Redesigning a minibinder against a HAD family hydrolase

The binder covered a mixed charged and hydrophobic surface on its target, a HAD family hydrolase from Mycobacteriales. A strand bearing lysine, tyrosine, arginine and glutamate ran through the site, with loops and helices nearby.

Target sequence: MTADALFATDLDRTMIFSRNGFGGADAVEKLCVEYYAGEPLSYMITTAVARLAELAAAAPVIPTTTRTIEQFQRIDLPGAPWPYAITSNGGNILVDGVPDRIWRTEIDEKVRASGATLIEVGAEWRSRIDDSWVTKYREADGLFCYLVVRPEAVPDGFLAEWDAWCRARGWSASQQGRKIYTMPDAVCKSLAVAEVRRRLVDSGQLAESAGLFTAGDGALDAPMLVAADEAIRPRHGELEDLAFTAPNLTVTETAGILAGVEILEWFHAALERSALAVDPV

Starting binder, a helical design of 89 residues: MLSFNNILALDEAFSQWISSNGKMSKEEVLEIYERYAKNPDKELLELLEKVFDKIEKMDEKERKKLIEKIPKEQQESPEALIKFFKEFV

Here is the predicted structure of the unmutated complex.
Amino acid sequence: MTADALFATDLDRTMIFSRNGFGGADAVEKLCVEYYAGEPLSYMITTAVARLAELAAAAPVIPTTTRTIEQFQRIDLPGAPWPYAITSNGGNILVDGVPDRIWRTEIDEKVRASGATLIEVGAEWRSRIDDSWVTKYREADGLFCYLVVRPEAVPDGFLAEWDAWCRARGWSASQQGRKIYTMPDAVCKSLAVAEVRRRLVDSGQLAESAGLFTAGDGALDAPMLVAADEAIRPRHGELEDLAFTAPNLTVTETAGILAGVEILEWFHAALERSALAVDPV
Amino acid sequence: MLSFNNILALDEAFSQWISSNGKMSKEEVLEIYERYAKNPDKELLELLEKVFDKIEKMDEKERKKLIEKIPKEQQESPEALIKFFKEFV
């Protein structure tokens, strides 16, 4: 069966939410989809659980996350098993749960060719931080790094100055809440989504004319949102703080976990429109 | 006083060990620590050797419990993991 629509979606603060993302929906029935260190960490509203599973059964859906492979695999995400998932902000493509070595090799080569190494970036970063505002430093799958910070204590101008240093060296920086990401240009969600699309078209699973529909809340999602035929973002997160707009971009009416429900209904509506366009009755 | 850089390097090294479900070797963990600690602390290196000596003697059940405990210590404070390891060995 050849599909006429492809969906790619961010996870954190788009499909799955911590307690901080519940907003005014504390009483709505939820499913815990992730535990860490024995504690519940991430949730979905139960109607969203059903709607994601239904979407995944009806069309190709690509979870597309900054999470490492291990962090992604920790989620019991409705709609599994995933023929394709994108982790590490596009640095890895998982094919039936297995990291694709060919793609990873291409990414490693592009990063090496385009600028500073992860080790060089990490060394400079560590010279600029201290314990008054930084609580953790993390590397993600040997590809990029991030800080966990106290957002209220981040020095004024740090992000802009760090981003400028990075951009001179083939990297960039952005902040999503408590995390400040430092990302090589070659590691990008939109590039990985395009590769998965190409593979699906080449295999006959997706029509060459199929629409691409995407969702996400952060600056690292922006290329994937802009590249889509139609995209949606929640009324929260980094892109909301930036008042980010684009001609193809819808912003949800709701924020927090309720926006996840709204995004899934939007995806279902896009699926229905795609079916009507191909085989109108 | 243990430097902030050494604390972060050790914390990251064990985050990677946890992500591997404890399958990373001692040598790999030490390489991460030494790579990111600007001036690796000799006492911490000795502590890590002892930690891995004990880990190597653990069965699967004990190792799984340790893997569950380490993230909890990391969430307490940057220094809590080091204190835990000093008591662990």

Every structure and binding outcome described here was computed rather than measured.

Round 1 tried E68R+Q74F in binder helix 4, where E68 grazed target A37 and Q74 grazed target K136 and R138. The resulting binder was predicted to grip far less firmly than the start, which remained the running best. It could not be placed reliably on the target, so no contacts explained the loss.

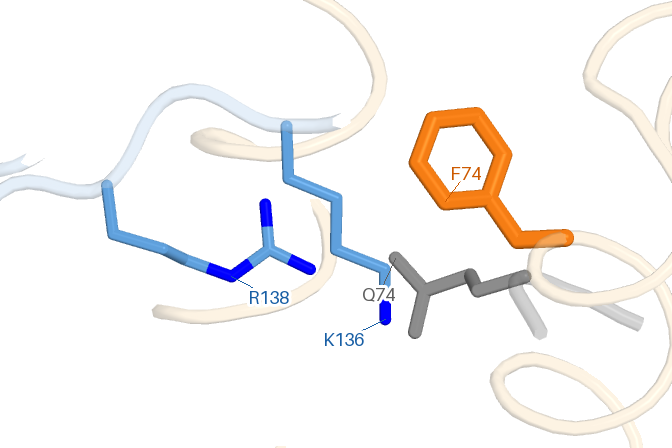
Q74F overlaid on the earlier pose near target K136 and R138, with the old side chain gray, the new one orange and target residues blue. Only one of the repeated predictions is pictured each time, with dashes for its possible hydrogen bonds; only those that persist from model to model count as bonds in the text.

Round 2 tried S19R+Q74I. Binder S19, in helix 1, rested against target E70, while Q74 skimmed target K136 and R138. The change was computed to reduce affinity sharply and was dropped. An arginine might have paired with target E70, but no dependable complex emerged to support that idea.

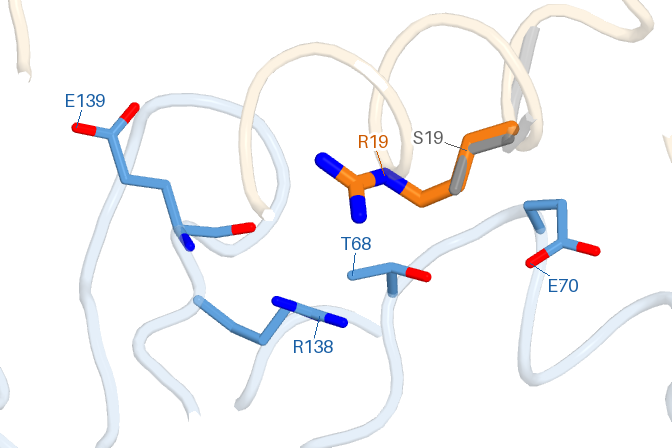
S19R overlaid on the earlier pose near target T68, E70, R138 and E139.

Round 3 tried Y36F+E68Q. Binder Y36, in helix 2, lay against target R126 and E139, hydrogen bonding to E139 and, through its backbone, to R126. Binder E68 grazed target A37. The modelled complex bound more tightly and became the running best. Binder F36 now met target Y137 and E139, and Q68 brushed target A37 and G38. Shedding the hydroxyl may have let the ring settle against the target tyrosine, though removing the charge at position 68 could also have helped.

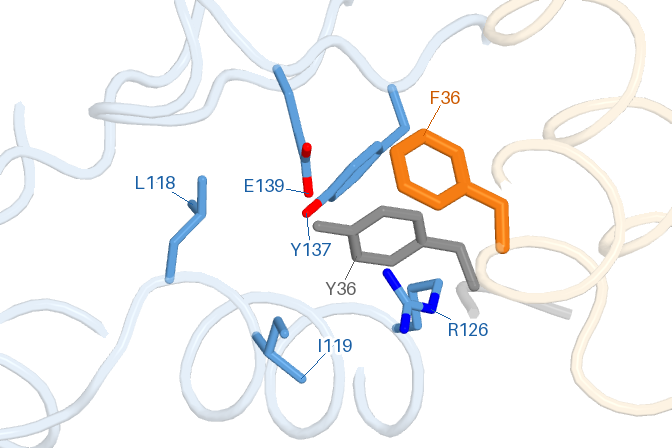
Y36F among target L118, I119, R126, Y137 and E139.

Round 4 tried E12M+S15A in helix 1. Binder E12 formed a salt bridge with target R138 and a hydrogen bond to the backbone of target E139, while S15 hydrogen bonded to the same arginine. The predicted grip was far weaker, and the pair was discarded. No reliable binding mode remained, plausibly because neither new side chain could supply those polar bonds.

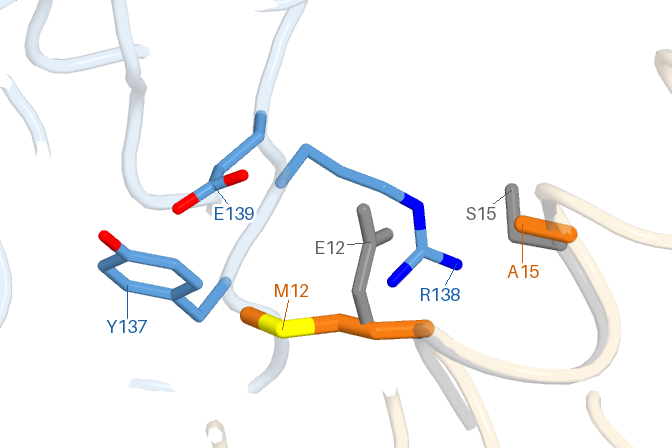
E12M+S15A overlaid on the earlier pose near target Y137, R138 and E139.

Round 5 tried Q16M+F36Y. Binder Q16, in helix 1, lightly touched target E139, and F36 leaned on target Y137 and E139. The change was predicted to be strongly affinity-reducing and was not kept. Its placement was uncertain. The result fitted a preference for no hydroxyl at binder position 36, but Q16M could equally have been responsible.

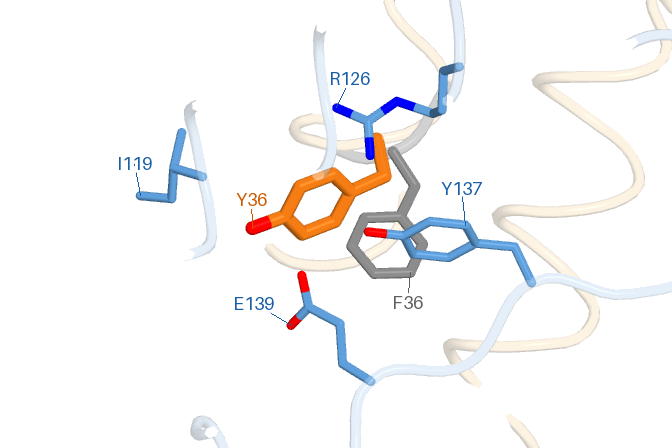
F36Y overlaid on the earlier pose near target I119, R126, Y137 and E139.

Round 6 tried L8W+Q75Y. Binder L8, in helix 1, pressed against target K136, and Q75, in helix 4, grazed the target's own Y36. The complex was computed to bind far less tightly, so the running best stood. No trustworthy arrangement emerged, though tryptophan may have been too bulky for the leucine's space.

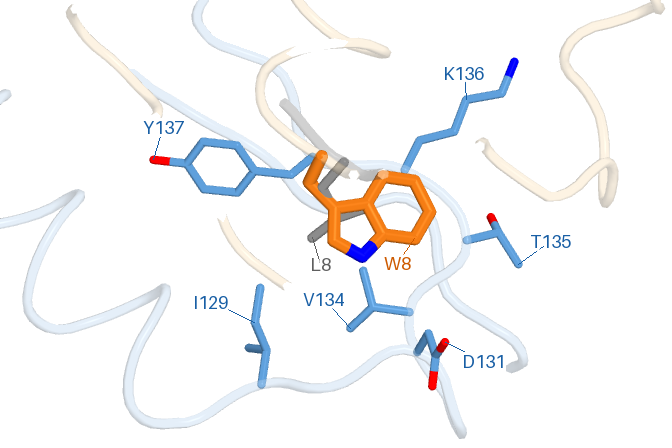
L8W among target I129, D131, V134, K136 and Y137.

Round 7 tried L8Q+E12A, replacing the binder leucine against target K136 and the glutamate bonded to target R138 and E139. This binder was predicted to hold far less firmly and was dropped. It found no convincing position, perhaps because it had lost both nonpolar packing and a salt bridge along the same strand.

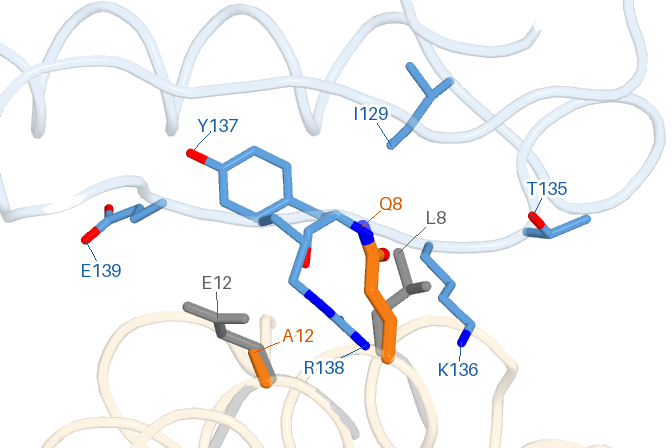
L8Q+E12A overlaid on the earlier pose near target K136, Y137, R138 and E139.

Round 8 tried D11E+Q16V in helix 1. Binder D11 formed a salt bridge with target R138, and Q16 brushed target E139. Computed affinity fell steeply, leaving the running best unchanged. The complex could not be modelled with confidence. Glutamate preserved the charge, so its extra length, or the loss of glutamine at position 16, may have mattered.

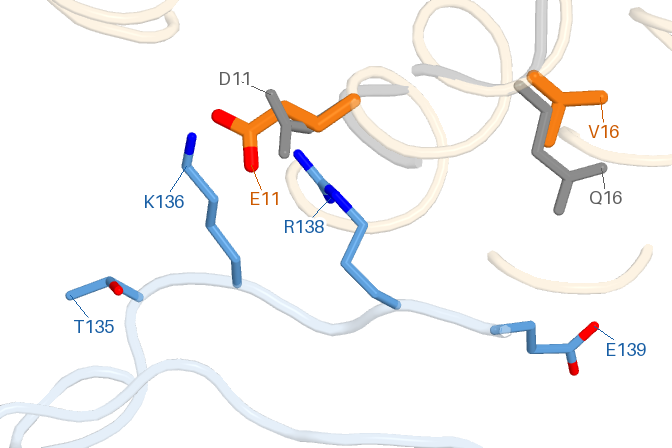
D11E+Q16V overlaid on the earlier pose near target T135, K136, R138 and E139.

Round 9 tried N5D+F36I. Binder N5, in helix 1, only just reached target R126, while F36 lay on target Y137 and E139. The modelled complex bound far more tightly and became the running best. Binder D5 formed a salt bridge with target R126, and I36 nestled against target R126 and Y137. Binder L8 also gained packing against target Y137, while K72 lost its packing against target A37. Charge pairing and the fit of a smaller, branched hydrophobic residue were both plausible causes.

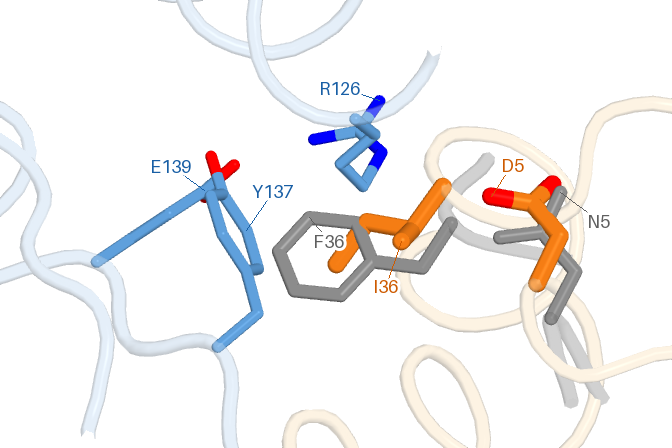
N5D+F36I beside target R126, Y137 and E139.

Round 10 tried Q68E+K72S in helix 4. Binder Q68 rested on target A37, and K72 formed a salt bridge with target E39. The variant was predicted to grip far less firmly and was rejected. Binder E68 made no lasting contact, and S72 merely grazed target Y36. Binder E73 and I36 gained polar bonds, but S15 lost its hydrogen bond to target R138, and P71 left target Y36 and A37. A more negative helix 4 may have sat poorly near target E39.

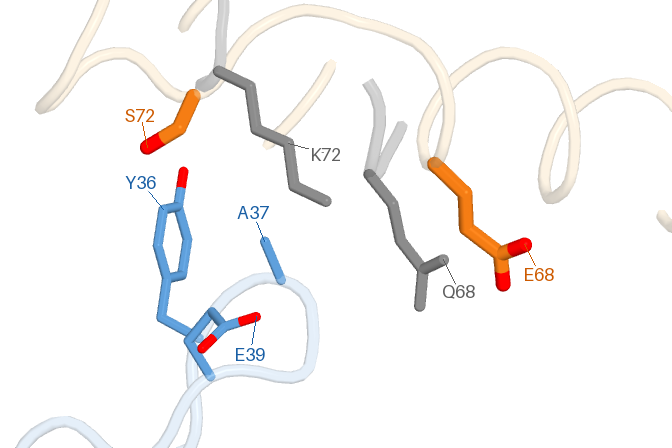
Q68E+K72S beside target Y36, A37 and E39.

Round 11 tried F4N+E12W in helix 1. Binder F4 covered target loop residues D130, D131 and V134, while E12 bonded to target R138 and the E139 backbone. The change was modelled as heavily affinity-reducing and was discarded. As with the earlier replacements of E12, no reliable complex formed, which suggested that the carboxylate mattered, although losing the F4 ring could have contributed.

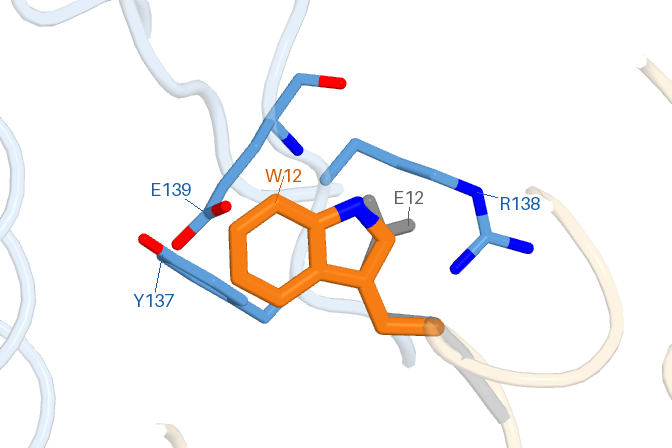
E12W overlaid on the earlier pose near target Y137, R138 and E139.

Round 12 tried F4A+S19E, with binder F4 on that same loop and S19 against target E70. The predicted complex bound far less tightly, and the running best stayed. The binder shifted: A4 reached only target D131, E19 grazed target E70, and P71 left target Y36 and A37, although D11 gained a salt bridge with target K136. Alanine was probably too small to cover the loop.

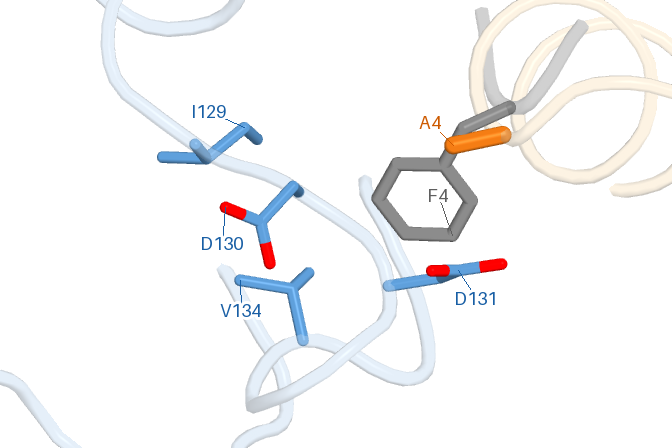
F4A beside target I129, D130, D131 and V134.

Round 13 tried S19E+P71Y. Binder S19 touched target E70, and P71, in helix 4, lay on target Y36 and A37. This binder was predicted to grip more firmly and became the running best. Binder E19 met target Y36 and hydrogen bonded to target Q71, despite the like charge of target E70 nearby. Binder Y71 kept the proline's contacts and extended to target E39. Either gain could have helped, and the result pointed toward F4A as the liability in round 12.

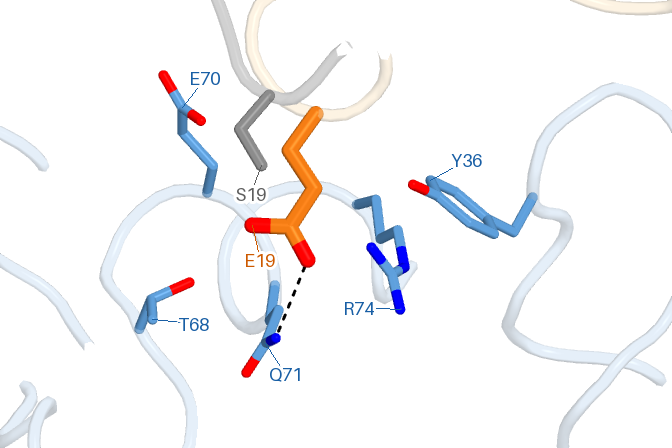
S19E among target Y36, T68, E70, Q71 and R74.

Round 14 tried I7Y+A80E, in binder helices 1 and 5, where neither residue had a persistent target contact. The change was computed to be roughly affinity-neutral and was not carried forward. The new side chains did not engage the target either, which likely explained the indifference.

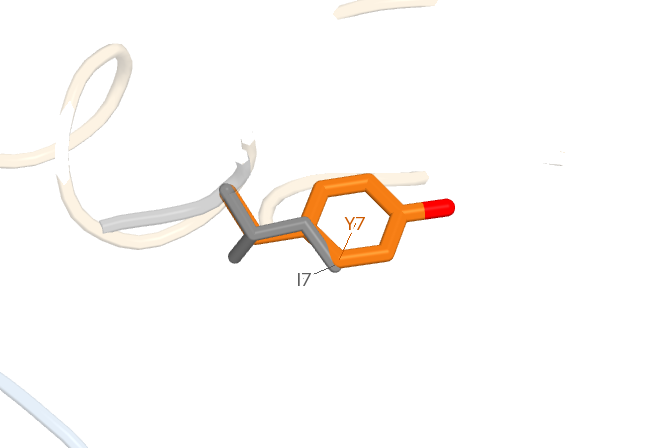
I7Y, with no target residue near enough to be drawn.

Round 15 tried Q74E+E79K, in binder helices 4 and 5, again at residues without a steady hold on the target. The modelled complex bound about as tightly as the running best, which was retained. Binder E74 formed salt bridges with target K136 and R138, E19 gained a backbone hydrogen bond to target Y36, and K79 stayed free. These contacts did not explain the tie, though exposed salt bridges often barely repay the cost of displacing water.

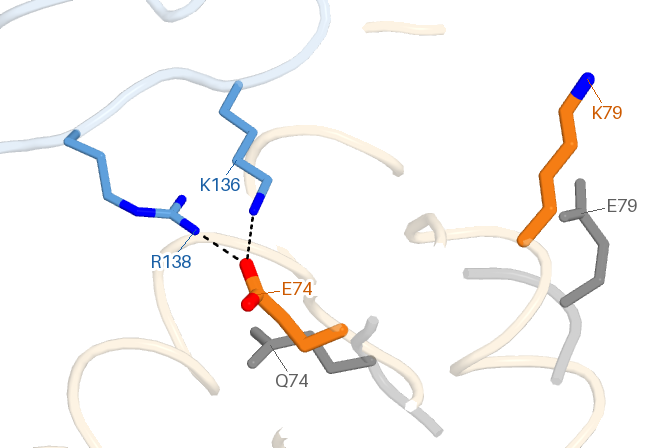
Q74E+E79K with target K136 and R138.

Round 16 tried S15I+I18V in helix 1. Binder S15 hydrogen bonded to target R138, and I18 leaned on target Y36. The predicted grip was about as firm, and the pair was not adopted. Binder I15 lay against target R138 without the hydrogen bond, and V18 still touched target Y36. Binder E19 gained a salt bridge with target R74 and a backbone hydrogen bond to target Y36 while escaping target E70's charge, which may have compensated.

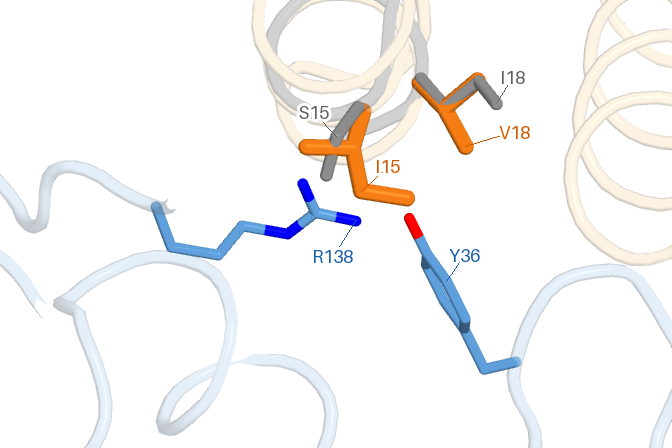
S15I+I18V beside target Y36 and R138.

Round 17 tried I36F+Q68E. Binder I36 sat against target R126 and Y137, and Q68 against target A37. Predicted affinity dropped sharply, and the pair was rejected. Binder F36 lay on target Y137 and E139 with a backbone hydrogen bond to target R126, and E68 touched target A37 and G38. Binder E19 gained a salt bridge with target R74, but S15 and R35 lost packing against target R138 and I119, respectively. The larger ring may have disturbed the fit, though Q68E had also accompanied the loss in round 10.

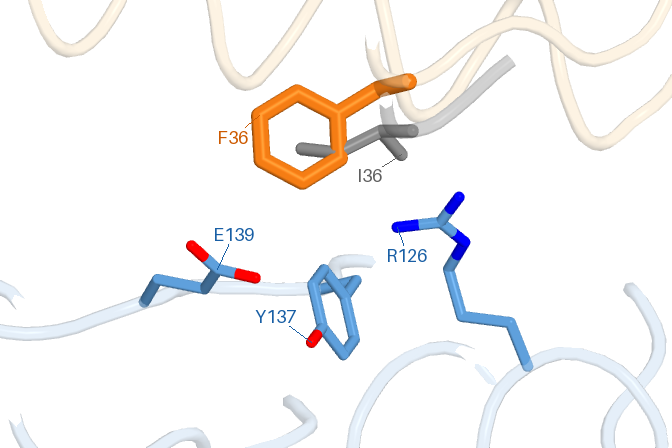
I36F beside target R126, Y137 and E139.

The best design overall came from round 13. It carried N5D+S19E+Y36I+E68Q+P71Y, had a confidently modelled interface and was predicted to bind far more tightly than the start.

Final sequence: MLSFDNILALDEAFSQWIESNGKMSKEEVLEIYERIAKNPDKELLELLEKVFDKIEKMDEKERKKLIQKIYKEQQESPEALIKFFKEFV

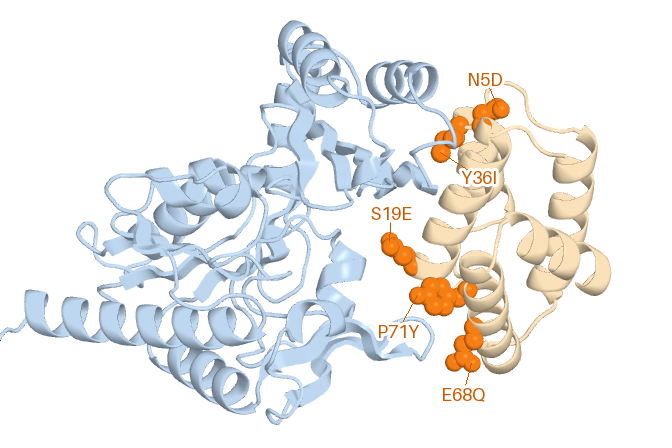
The final complex, with the target pale blue, the binder pale orange and side chains that differ from the start as orange spheres.

Because replacements always came in pairs, preferences at single positions remained inferences. The predictions favored a binder whose helix 1 met target R138 with the acidic D11 and E12, covered the target loop from I129 to V134 with the aromatic F4, and set the medium-sized, nonpolar L8 against target K136 and Y137. They also favored a branched hydrophobic I36 against target R126 and Y137, together with D5, although that residue's salt bridge was not evident in the final complex. Around target Y36 and A37, they favored the binder's acidic E19, neutral Q68 and aromatic Y71.

Binder positions 7, 15, 18, 79 and 80 tolerated some change, and position 74 accepted glutamate without benefit. The predictions argued against removing the binder's E12 carboxylate, shrinking F4, making L8 bulky or polar, returning a ring to position 36, or placing a charge at position 68.